Substitutions in a minibinder against an L,D-TPase domain

Our target is the L,D-TPase catalytic domain-containing protein from Roseibacillus persicicus.

Target sequence: MERGKGAIEISLQDQRLTLRDDKGRTVIETDCSTGIDGRETPTGTFRIKEMIVDKRSNKYGKYVSKETGEVIVEKSWEVSQKPPGTEYLGIAMPYWMRLTWDGVGIHVGEFPKGYRTSFGCIRMPEEVQPLIYERSRLGMPVTVRL

Starting binder: MSEYAKELLKELSELLDENGSITEEDLKKIFKKLSKKYPNPLPASKGKDGKPAFDVYVEDGVLRIEIR

The two are predicted to dock like this:
Amino acid sequence: MERGKGAIEISLQDQRLTLRDDKGRTVIETDCSTGIDGRETPTGTFRIKEMIVDKRSNKYGKYVSKETGEVIVEKSWEVSQKPPGTEYLGIAMPYWMRLTWDGVGIHVGEFPKGYRTSFGCIRMPEEVQPLIYERSRLGMPVTVRL
Amino acid sequence: MSEYAKELLKELSELLDENGSITEEDLKKIFKKLSKKYPNPLPASKGKDGKPAFDVYVEDGVLRIEIR
Repeated sequence: MERGKGAIEISLQDQRLTLRDDKGRTVIETDCSTGIDGRETPTGTFRIKEMIVDKRSNKYGKYVSKETGEVIVEKSWEVSQKPPGTEYLGIAMPYWMRLTWDGVGIHVGEFPKGYRTSFGCIRMPEEVQPLIYERSRLGMPVTVRL
Repeated sequence: MSEYAKELLKELSELLDENGSITEEDLKKIFKKLSKKYPNPLPASKGKDGKPAFDVYVEDGVLRIEIR
């Protein structure tokens, strides 16, 4: 497969992602997990806007003790203030591929099969996302369908 | 990510670059090769019960990854 010349398709109903080559042939098909009710992954055709191997979320994370490293608040978005003596640790989003400037992207994440689990992002198995990332490029089309 | 998973991804990546697809035979050869290096390989997942969290296989010329 020639790198960067393909396209990605995501089925929200099936919770699956496919990578196609420049001839429209399916090369990879994988389980994925998309946004929950009320935080749905948007449908439409997008182009990859950003690619970062070691992305961390600026919006969703944990507060950990500066002294011990212990998790003090598991979900930073559920509290109004940072607890004293803690620091913010963003959720890791490895092999980040941005679809929208309001924070929707594709990245490695854990999920149970068949469940929507995120706040809009597409979670991918770590065994496959690097292959897709390496075959992607900025401006490559990604289509999200029901 | 384990060293096993890194080597698996490397082997798959090279075949995709060279051939544009992966055959079932290719995948079996990769697993056989890696089993010699990693006699008790754990999957790249957090499966501590000795079962892989993902199935990786080929069907109809498509590399498929499925969650267990």

All structures here are predictions, and every effect on binding is computed from them rather than measured.

1. We begin with E66->I, in the binder's second strand, and it comes out behind the starting design in the prediction. The glutamate only grazes the target's R16, D31 and K113, and isoleucine still grazes R16 and D31. Such faint contacts explain little, though a charged side chain may suit these charged surroundings better than a hydrophobic one. The starting design remains our baseline.

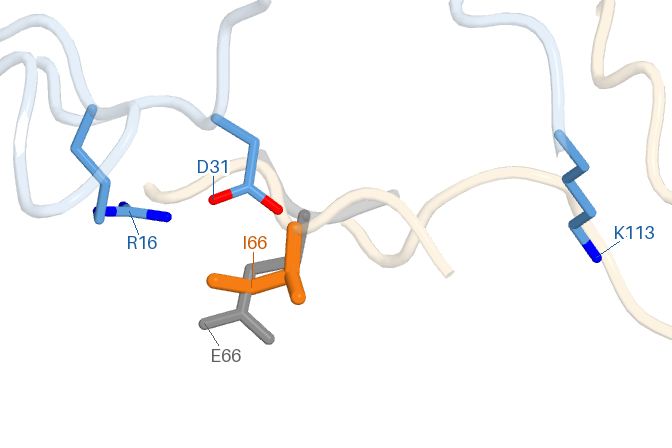
E66->I near the target's R16, D31 and K113, with the old side chain gray, the new one orange and target residues blue. Dashes in these pictures mark polar contacts in a single prediction; a bond that most other predictions lack is treated as absent in the text.

2. In the binder's first helix, L16->I is predicted to bind more weakly. Leucine rests against the target's R135 and makes a main-chain hydrogen bond with the target's M1. Isoleucine keeps both and also reaches the target's V27 and I28, so the contacts don't account for the loss. Perhaps its branch close to the backbone sits less comfortably in a helix. We keep leucine.

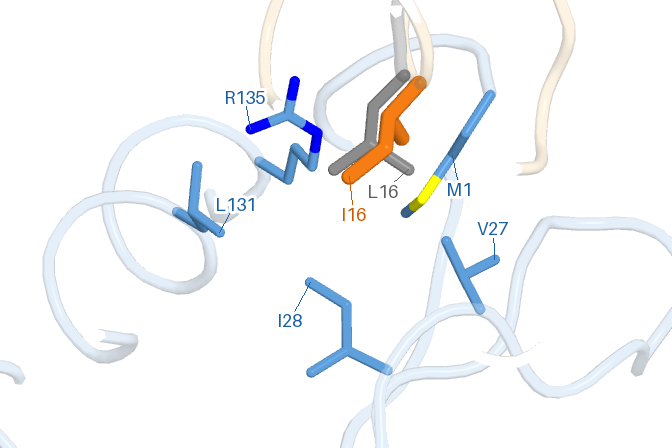
L16->I among the target's M1, V27, I28, L131 and R135.

3. Two substitutions go into that helix together, L9->Y and D17->S, and the design is less likely to bind, by the model. Tyrosine keeps leucine's contact with the target's P130 and L131, but trades E127 for a hydrogen bond to E134. Serine replaces the aspartate's salt bridges to the target's R3 and R135 with a hydrogen bond to R135. The binder's S13 also loses a hydrogen bond to R135, and its L16 the bond to the target's M1. A loosened polar network is a plausible cause, but we cannot separate the two substitutions. Neither stays.

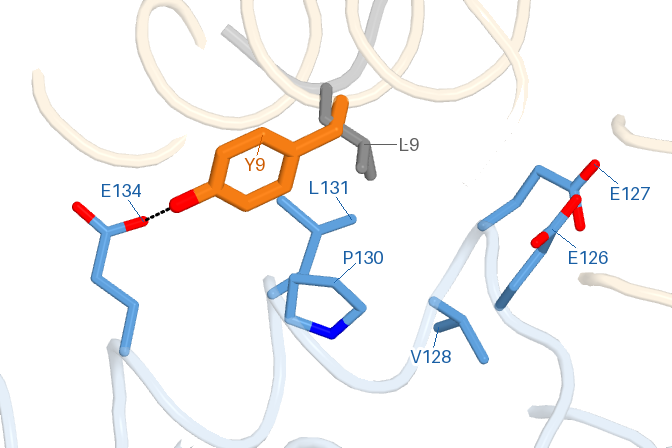
L9->Y beside the target's E127, P130, L131 and E134.

4. Back at binder position 16, we try L16->S, which falls far behind the baseline in the prediction. The model no longer settles on a reliable placement for the binder, so there are no new contacts to read. Serine is small and polar, and presumably cannot replace leucine's nonpolar bulk against the target's R135. The baseline stands.

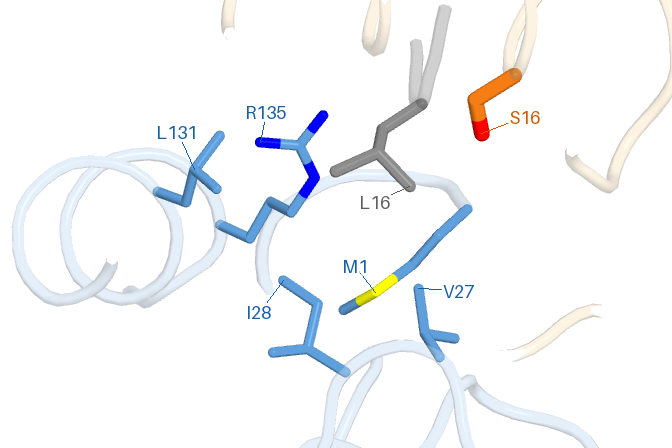
L16->S with the target's M1, V27, I28, L131 and R135.

5. This step pairs L12->E in the first helix with A44->L in a loop, and the model finds binding much less likely. In the baseline, the binder's L12 lies against the target's L131, while A44 only brushes the target's E126. The variant's position on the target is uncertain. Putting a charge into a leucine-to-leucine contact is the natural suspect, although the loop substitution could contribute. We discard both.

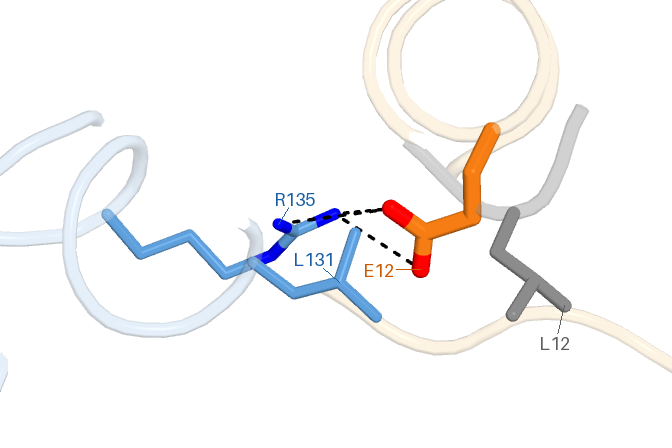
L12->E next to the target's L131 and R135.

6. With R64->K, in the second strand, the prediction is essentially unchanged. Arginine lies along the target's E29 and forms a salt bridge with it, but also sits near the target's positive R16. Lysine still touches E29, without the salt bridge or the close like charge. Losing an attraction and a repulsion together may roughly cancel. Arginine stays in the baseline.

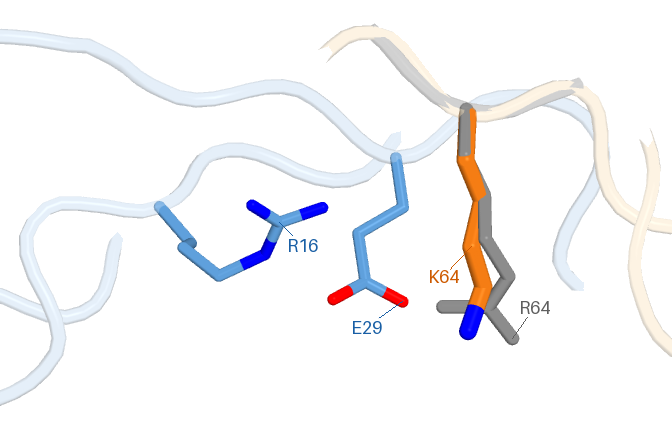
R64->K with the target's R16 and E29.

7. Next come S13->E in the first helix and V62->R in the second strand. The pair is predicted to bind far more weakly, and the model cannot place it with confidence. The binder's S13 hydrogen-bonds to the target's R3, E134 and R135, and glutamate there could crowd the site or repel E134. The binder's V62 rests on the target's T26 and I28, where a long, charged arginine may fit poorly. Either could be responsible, and neither is kept.

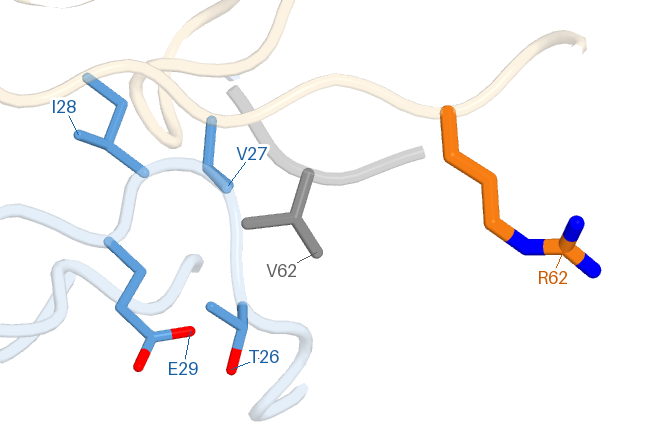
V62->R near the target's T26, V27, I28 and E29, with the variant laid onto the baseline's pose.

8. At the end of the second strand, I67->K comes out ahead in the prediction. Like isoleucine, lysine hydrogen-bonds through its backbone to the target's D31 and touches D31, F111 and K113. It gives up the target's P125, reaches P112 and adds a hydrogen bond to the backbone of F111. Elsewhere, the binder's F54 gains contact with the target's F111, and its R64 no longer lies snugly against the target's E29. Lysine seems to suit this site because its stem can pack while its tip donates a hydrogen bond. This is our new baseline.

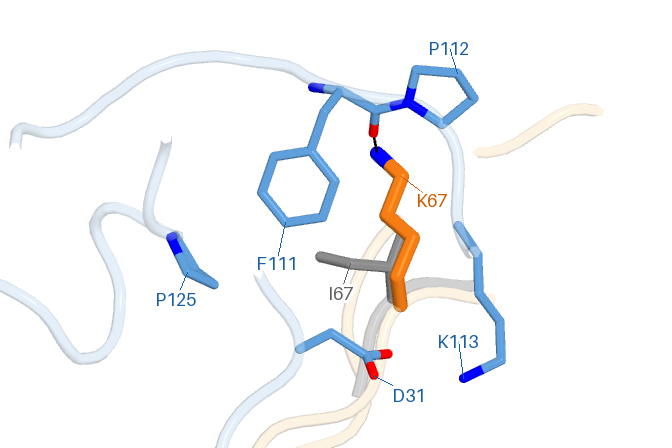
I67->K among the target's D31, F111, P112, K113 and P125.

9. Now we combine E14->K in the first helix with F54->T in the first strand, and the design is predicted to bind more tightly. Binder position 14 makes no lasting contact with the target, before or after. At position 54, phenylalanine touches the target's F111, P125 and E127, whereas threonine reaches only E127. The binder's K67 gains a salt bridge to the target's E110 and leaves P112, and its A44 slips off the target's E126. These contacts offer no clear explanation, and we cannot credit either substitution alone. Both enter the baseline.

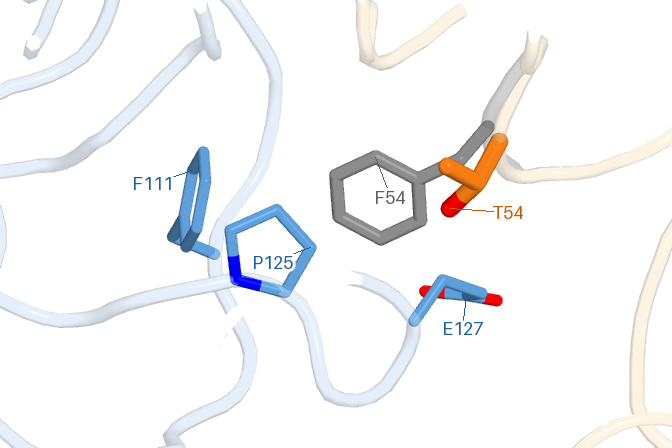
F54->T with the target's F111, P125 and E127.

10. On this baseline we make L16->E, and it is far less likely to bind, by the model. No dependable pose emerges. You might expect glutamate to pair with the target's R135, but leucine's contact with that residue is a packing one, and the target's hydrophobic V27, I28 and L131 are nearby. Taken with isoleucine and serine, this suggests that the position needs nonpolar bulk and favors leucine's shape in particular. Leucine stays.

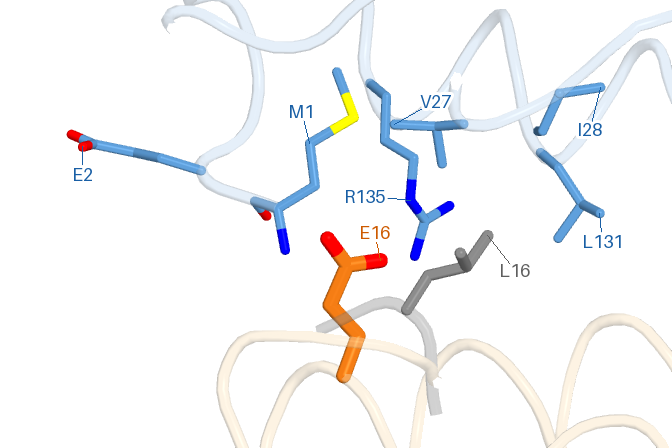
L16->E near the target's M1, V27, I28, L131 and R135, with the variant laid onto the baseline's pose.

11. We take two neighbors in the second strand, R64->K and I65->E, and the result lands well behind in the prediction. Lysine keeps the salt bridge to the target's E29. Glutamate keeps isoleucine's main-chain pairing with the target's E29 and D31, still touches T30, P125 and V128, and even adds hydrogen bonds to R16, T30 and D31. But it puts a negative charge in a largely nonpolar spot, close to the target's acidic D31 and E127. The binder's K67 also loses its packing against D31 and its salt bridge to E110. Since R64->K alone was neutral on an earlier baseline, I65->E is the likelier cause. We drop both.

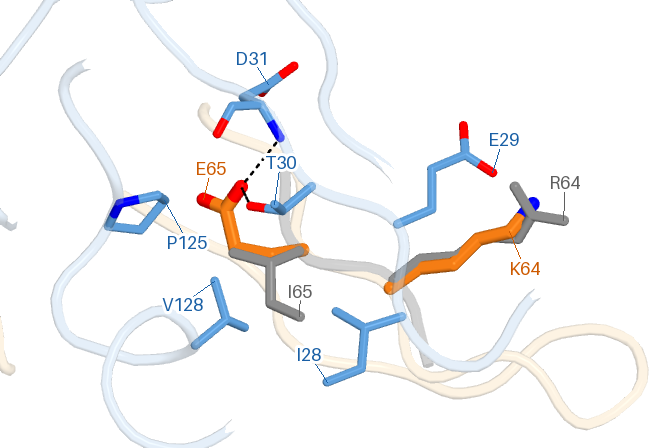
I65->E and R64->K along the target's I28, E29, T30 and D31, with P125 and V128 nearby.

12. Reversing the charge at the end of that strand, K67->D, gives a design predicted to bind more weakly. Aspartate retains the backbone hydrogen bond to the target's D31 and some contact with F111. Gone are the salt bridge to the target's E110, the hydrogen bond to the F111 backbone and the packing against D31 and K113. A short acid probably lacks both the reach and the hydrogen-bond donor that lysine offers here. We hold on to lysine.

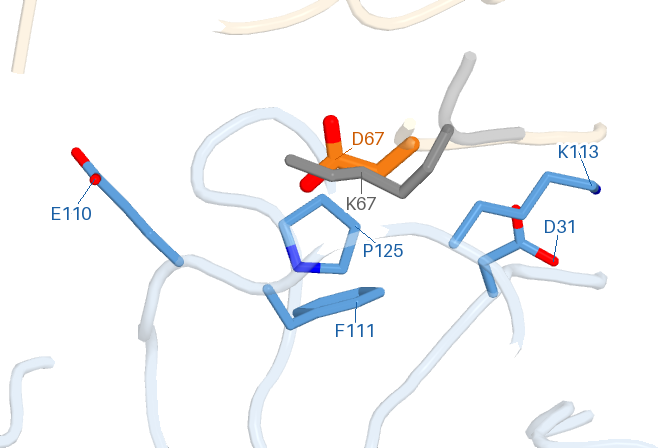
K67->D with the target's D31, E110, F111, K113 and P125.

13. Returning to the first helix, L9->T leaves the predicted binding about where it was. Threonine touches the same target residues as leucine: E127, P130 and L131. At the binder's N-terminus, M1 picks up the target's Y95 and P130, and the backbone of S2 hydrogen-bonds to the target's E126, while the binder's K67 loses its salt bridge to E110. A smaller, uncharged side chain appears able to serve at position 9, but with no gain, the baseline keeps leucine.

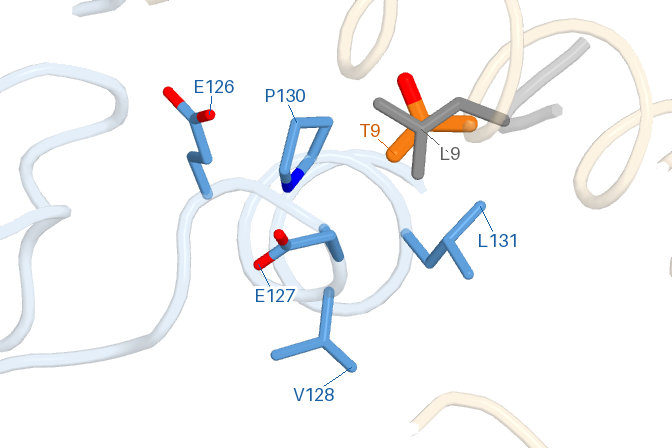
L9->T against the target's E127, P130 and L131.

14. Here we pair L9->W with I65->L, and the model rates the design much less likely to bind. Tryptophan stays on the target's P130 and L131 but, like tyrosine earlier, leaves E127 and hydrogen-bonds to E134. Leucine preserves all the contacts of the binder's I65 and adds the target's E127. Other contacts appear, including a salt bridge from the binder's E66 to the target's R16, while the one from K67 to E110 disappears. This hardly explains so large a drop. A bulky ring may fit poorly at position 9, or leucine may suit the strand less well than isoleucine. Neither substitution is carried forward.

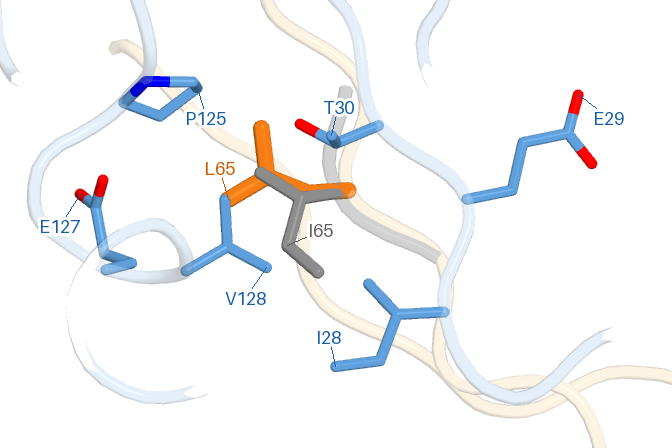
I65->L among the target's I28, E29, T30, P125, E127 and V128.

15. The next step brings L9->K in the first helix and L63->S in the second strand. Predicted binding is far weaker, with no trustworthy placement on the target. Lysine brings a charge to where leucine covered the target's P130 and L131. The binder's L63 pairs through its backbone with the target's V27 and E29 and leans on I28. Serine could in principle keep the pairing, but offers little to pack with. Both changes reduce hydrophobic character at the interface, and we cannot tell which matters more. The baseline is unchanged.

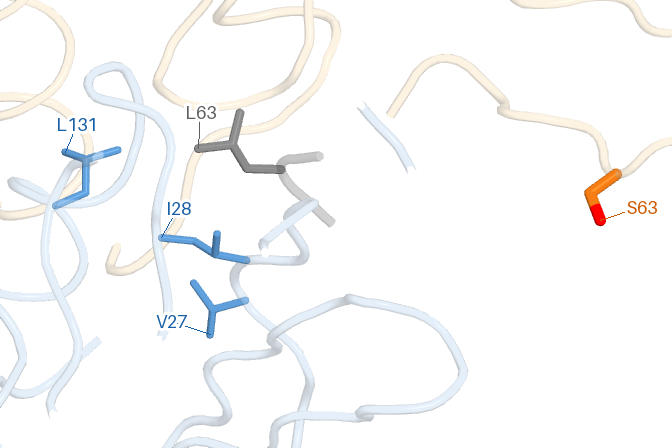
L63->S near the target's V27, I28 and L131, with the variant laid onto the baseline's pose.

16. Near the start of the first helix, A5->V is more likely to bind, by the model. Alanine has no consistent contact with the target, whereas valine reaches the target's E126 and E127. Its extra methyl groups probably fill a gap against those residues, which offer carbon surface as well as charge. The binder's K67 loses its salt bridge to the target's E110, so that bridge seems dispensable. Valine joins the baseline.

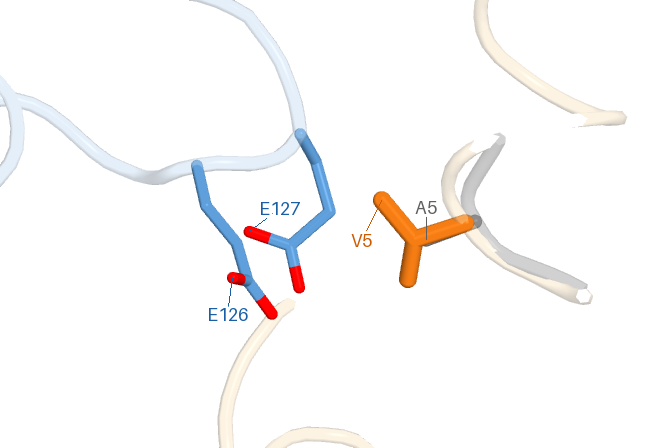
A5->V beside the target's E126 and E127.

17. At the binder's C-terminus, R68->Q comes out level with the baseline in the prediction. Arginine and glutamine both just skim the target's K113. Removing a positive charge near that lysine might seem helpful, but the contact is probably too slight to matter. We keep arginine.

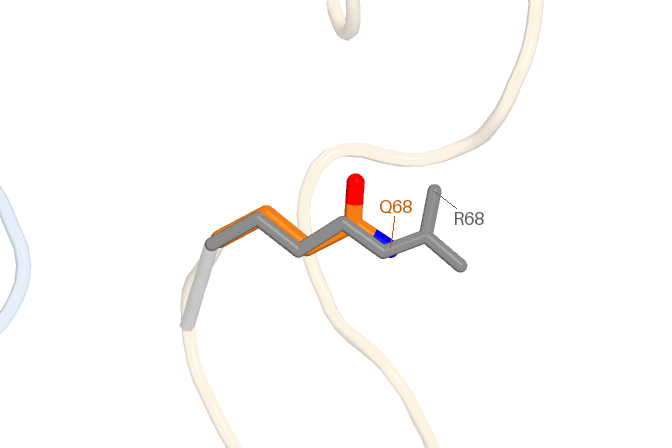
R68->Q, with no target residue close enough to be drawn.

18. In a binder loop, Y38->F makes no real difference to predicted binding. Neither ring stays in contact with the target, so the hydroxyl has no apparent role at the interface. The salt bridge from the binder's K67 to the target's E110 returns without a benefit, again suggesting that it counts for little. Tyrosine remains.

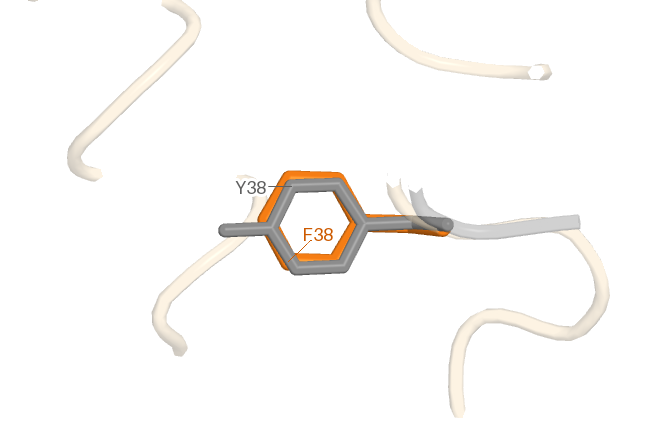
Y38->F, with no target residue near enough to be drawn.

19. We make two loop substitutions, P41->Y and S45->T, and the design is about as likely to bind as the baseline, by the model. Neither binder position holds a contact with the target, before or after, which fits the lack of an effect. We adopt neither.

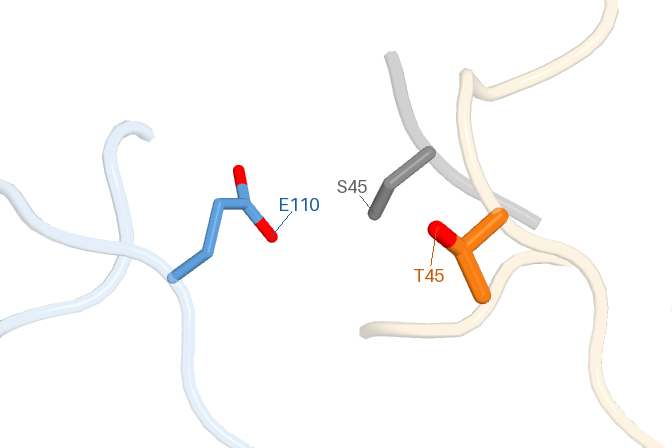
S45->T with the target's E110.

The best design is therefore the baseline from step 16, carrying A5->V, E14->K, F54->T and I67->K. It comes out far ahead of the starting binder in the prediction, and the model is confident in its interface.

Final binder: MSEYVKELLKELSKLLDENGSITEEDLKKIFKKLSKKYPNPLPASKGKDGKPATDVYVEDGVLRIEKR

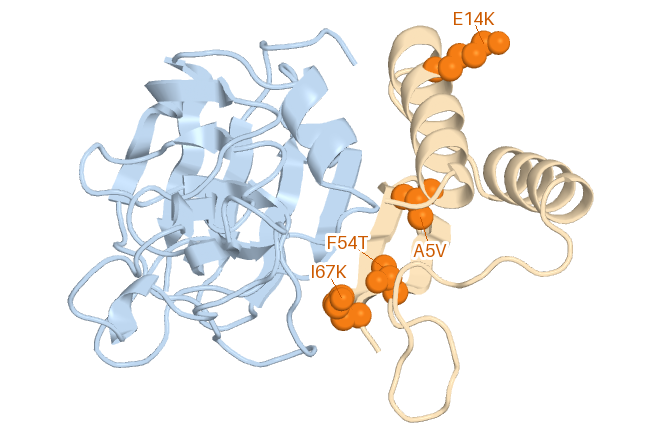
The whole final complex, with the target pale blue, the binder pale orange and the side chains that differ from the start as orange spheres.

So what does this target want? The predictions favor a binder strand that pairs, backbone to backbone, with the target's V27, E29 and D31. The binder's V62, L63 and I65 supply hydrophobic side chains, the first two against the target's I28 and the third against T30, P125 and V128. Position 64 accepts arginine or lysine beside the target's E29. At position 67, lysine's long stem and its hydrogen bond to the backbone of the target's F111 are preferred over isoleucine or aspartate.

They also favor a helix laid across the target's E126 to R135. That means valine rather than alanine at binder position 5, a modest, uncharged side chain such as leucine or threonine at 9, leucine at 12 against the target's L131, and leucine in particular at 16. The binder's S13 and D17 supply polar partners for the target's R3 and R135. Binder position 54 can do without an aromatic ring, at least alongside K14, and the changes tried at 38, 41, 45 and 68 matter little.

The predictions argue against serine, glutamate or even isoleucine at binder position 16, isoleucine at 66, and an acid at 67 or, very probably, 65. More tentatively, because they were tested only in pairs, avoid large rings at 9, charges at 9, 12, 13 and 62, and serine at 17 or 63. Extra contacts alone do not make a better design here: the model appears to reward side chains whose shape and charge suit their surroundings.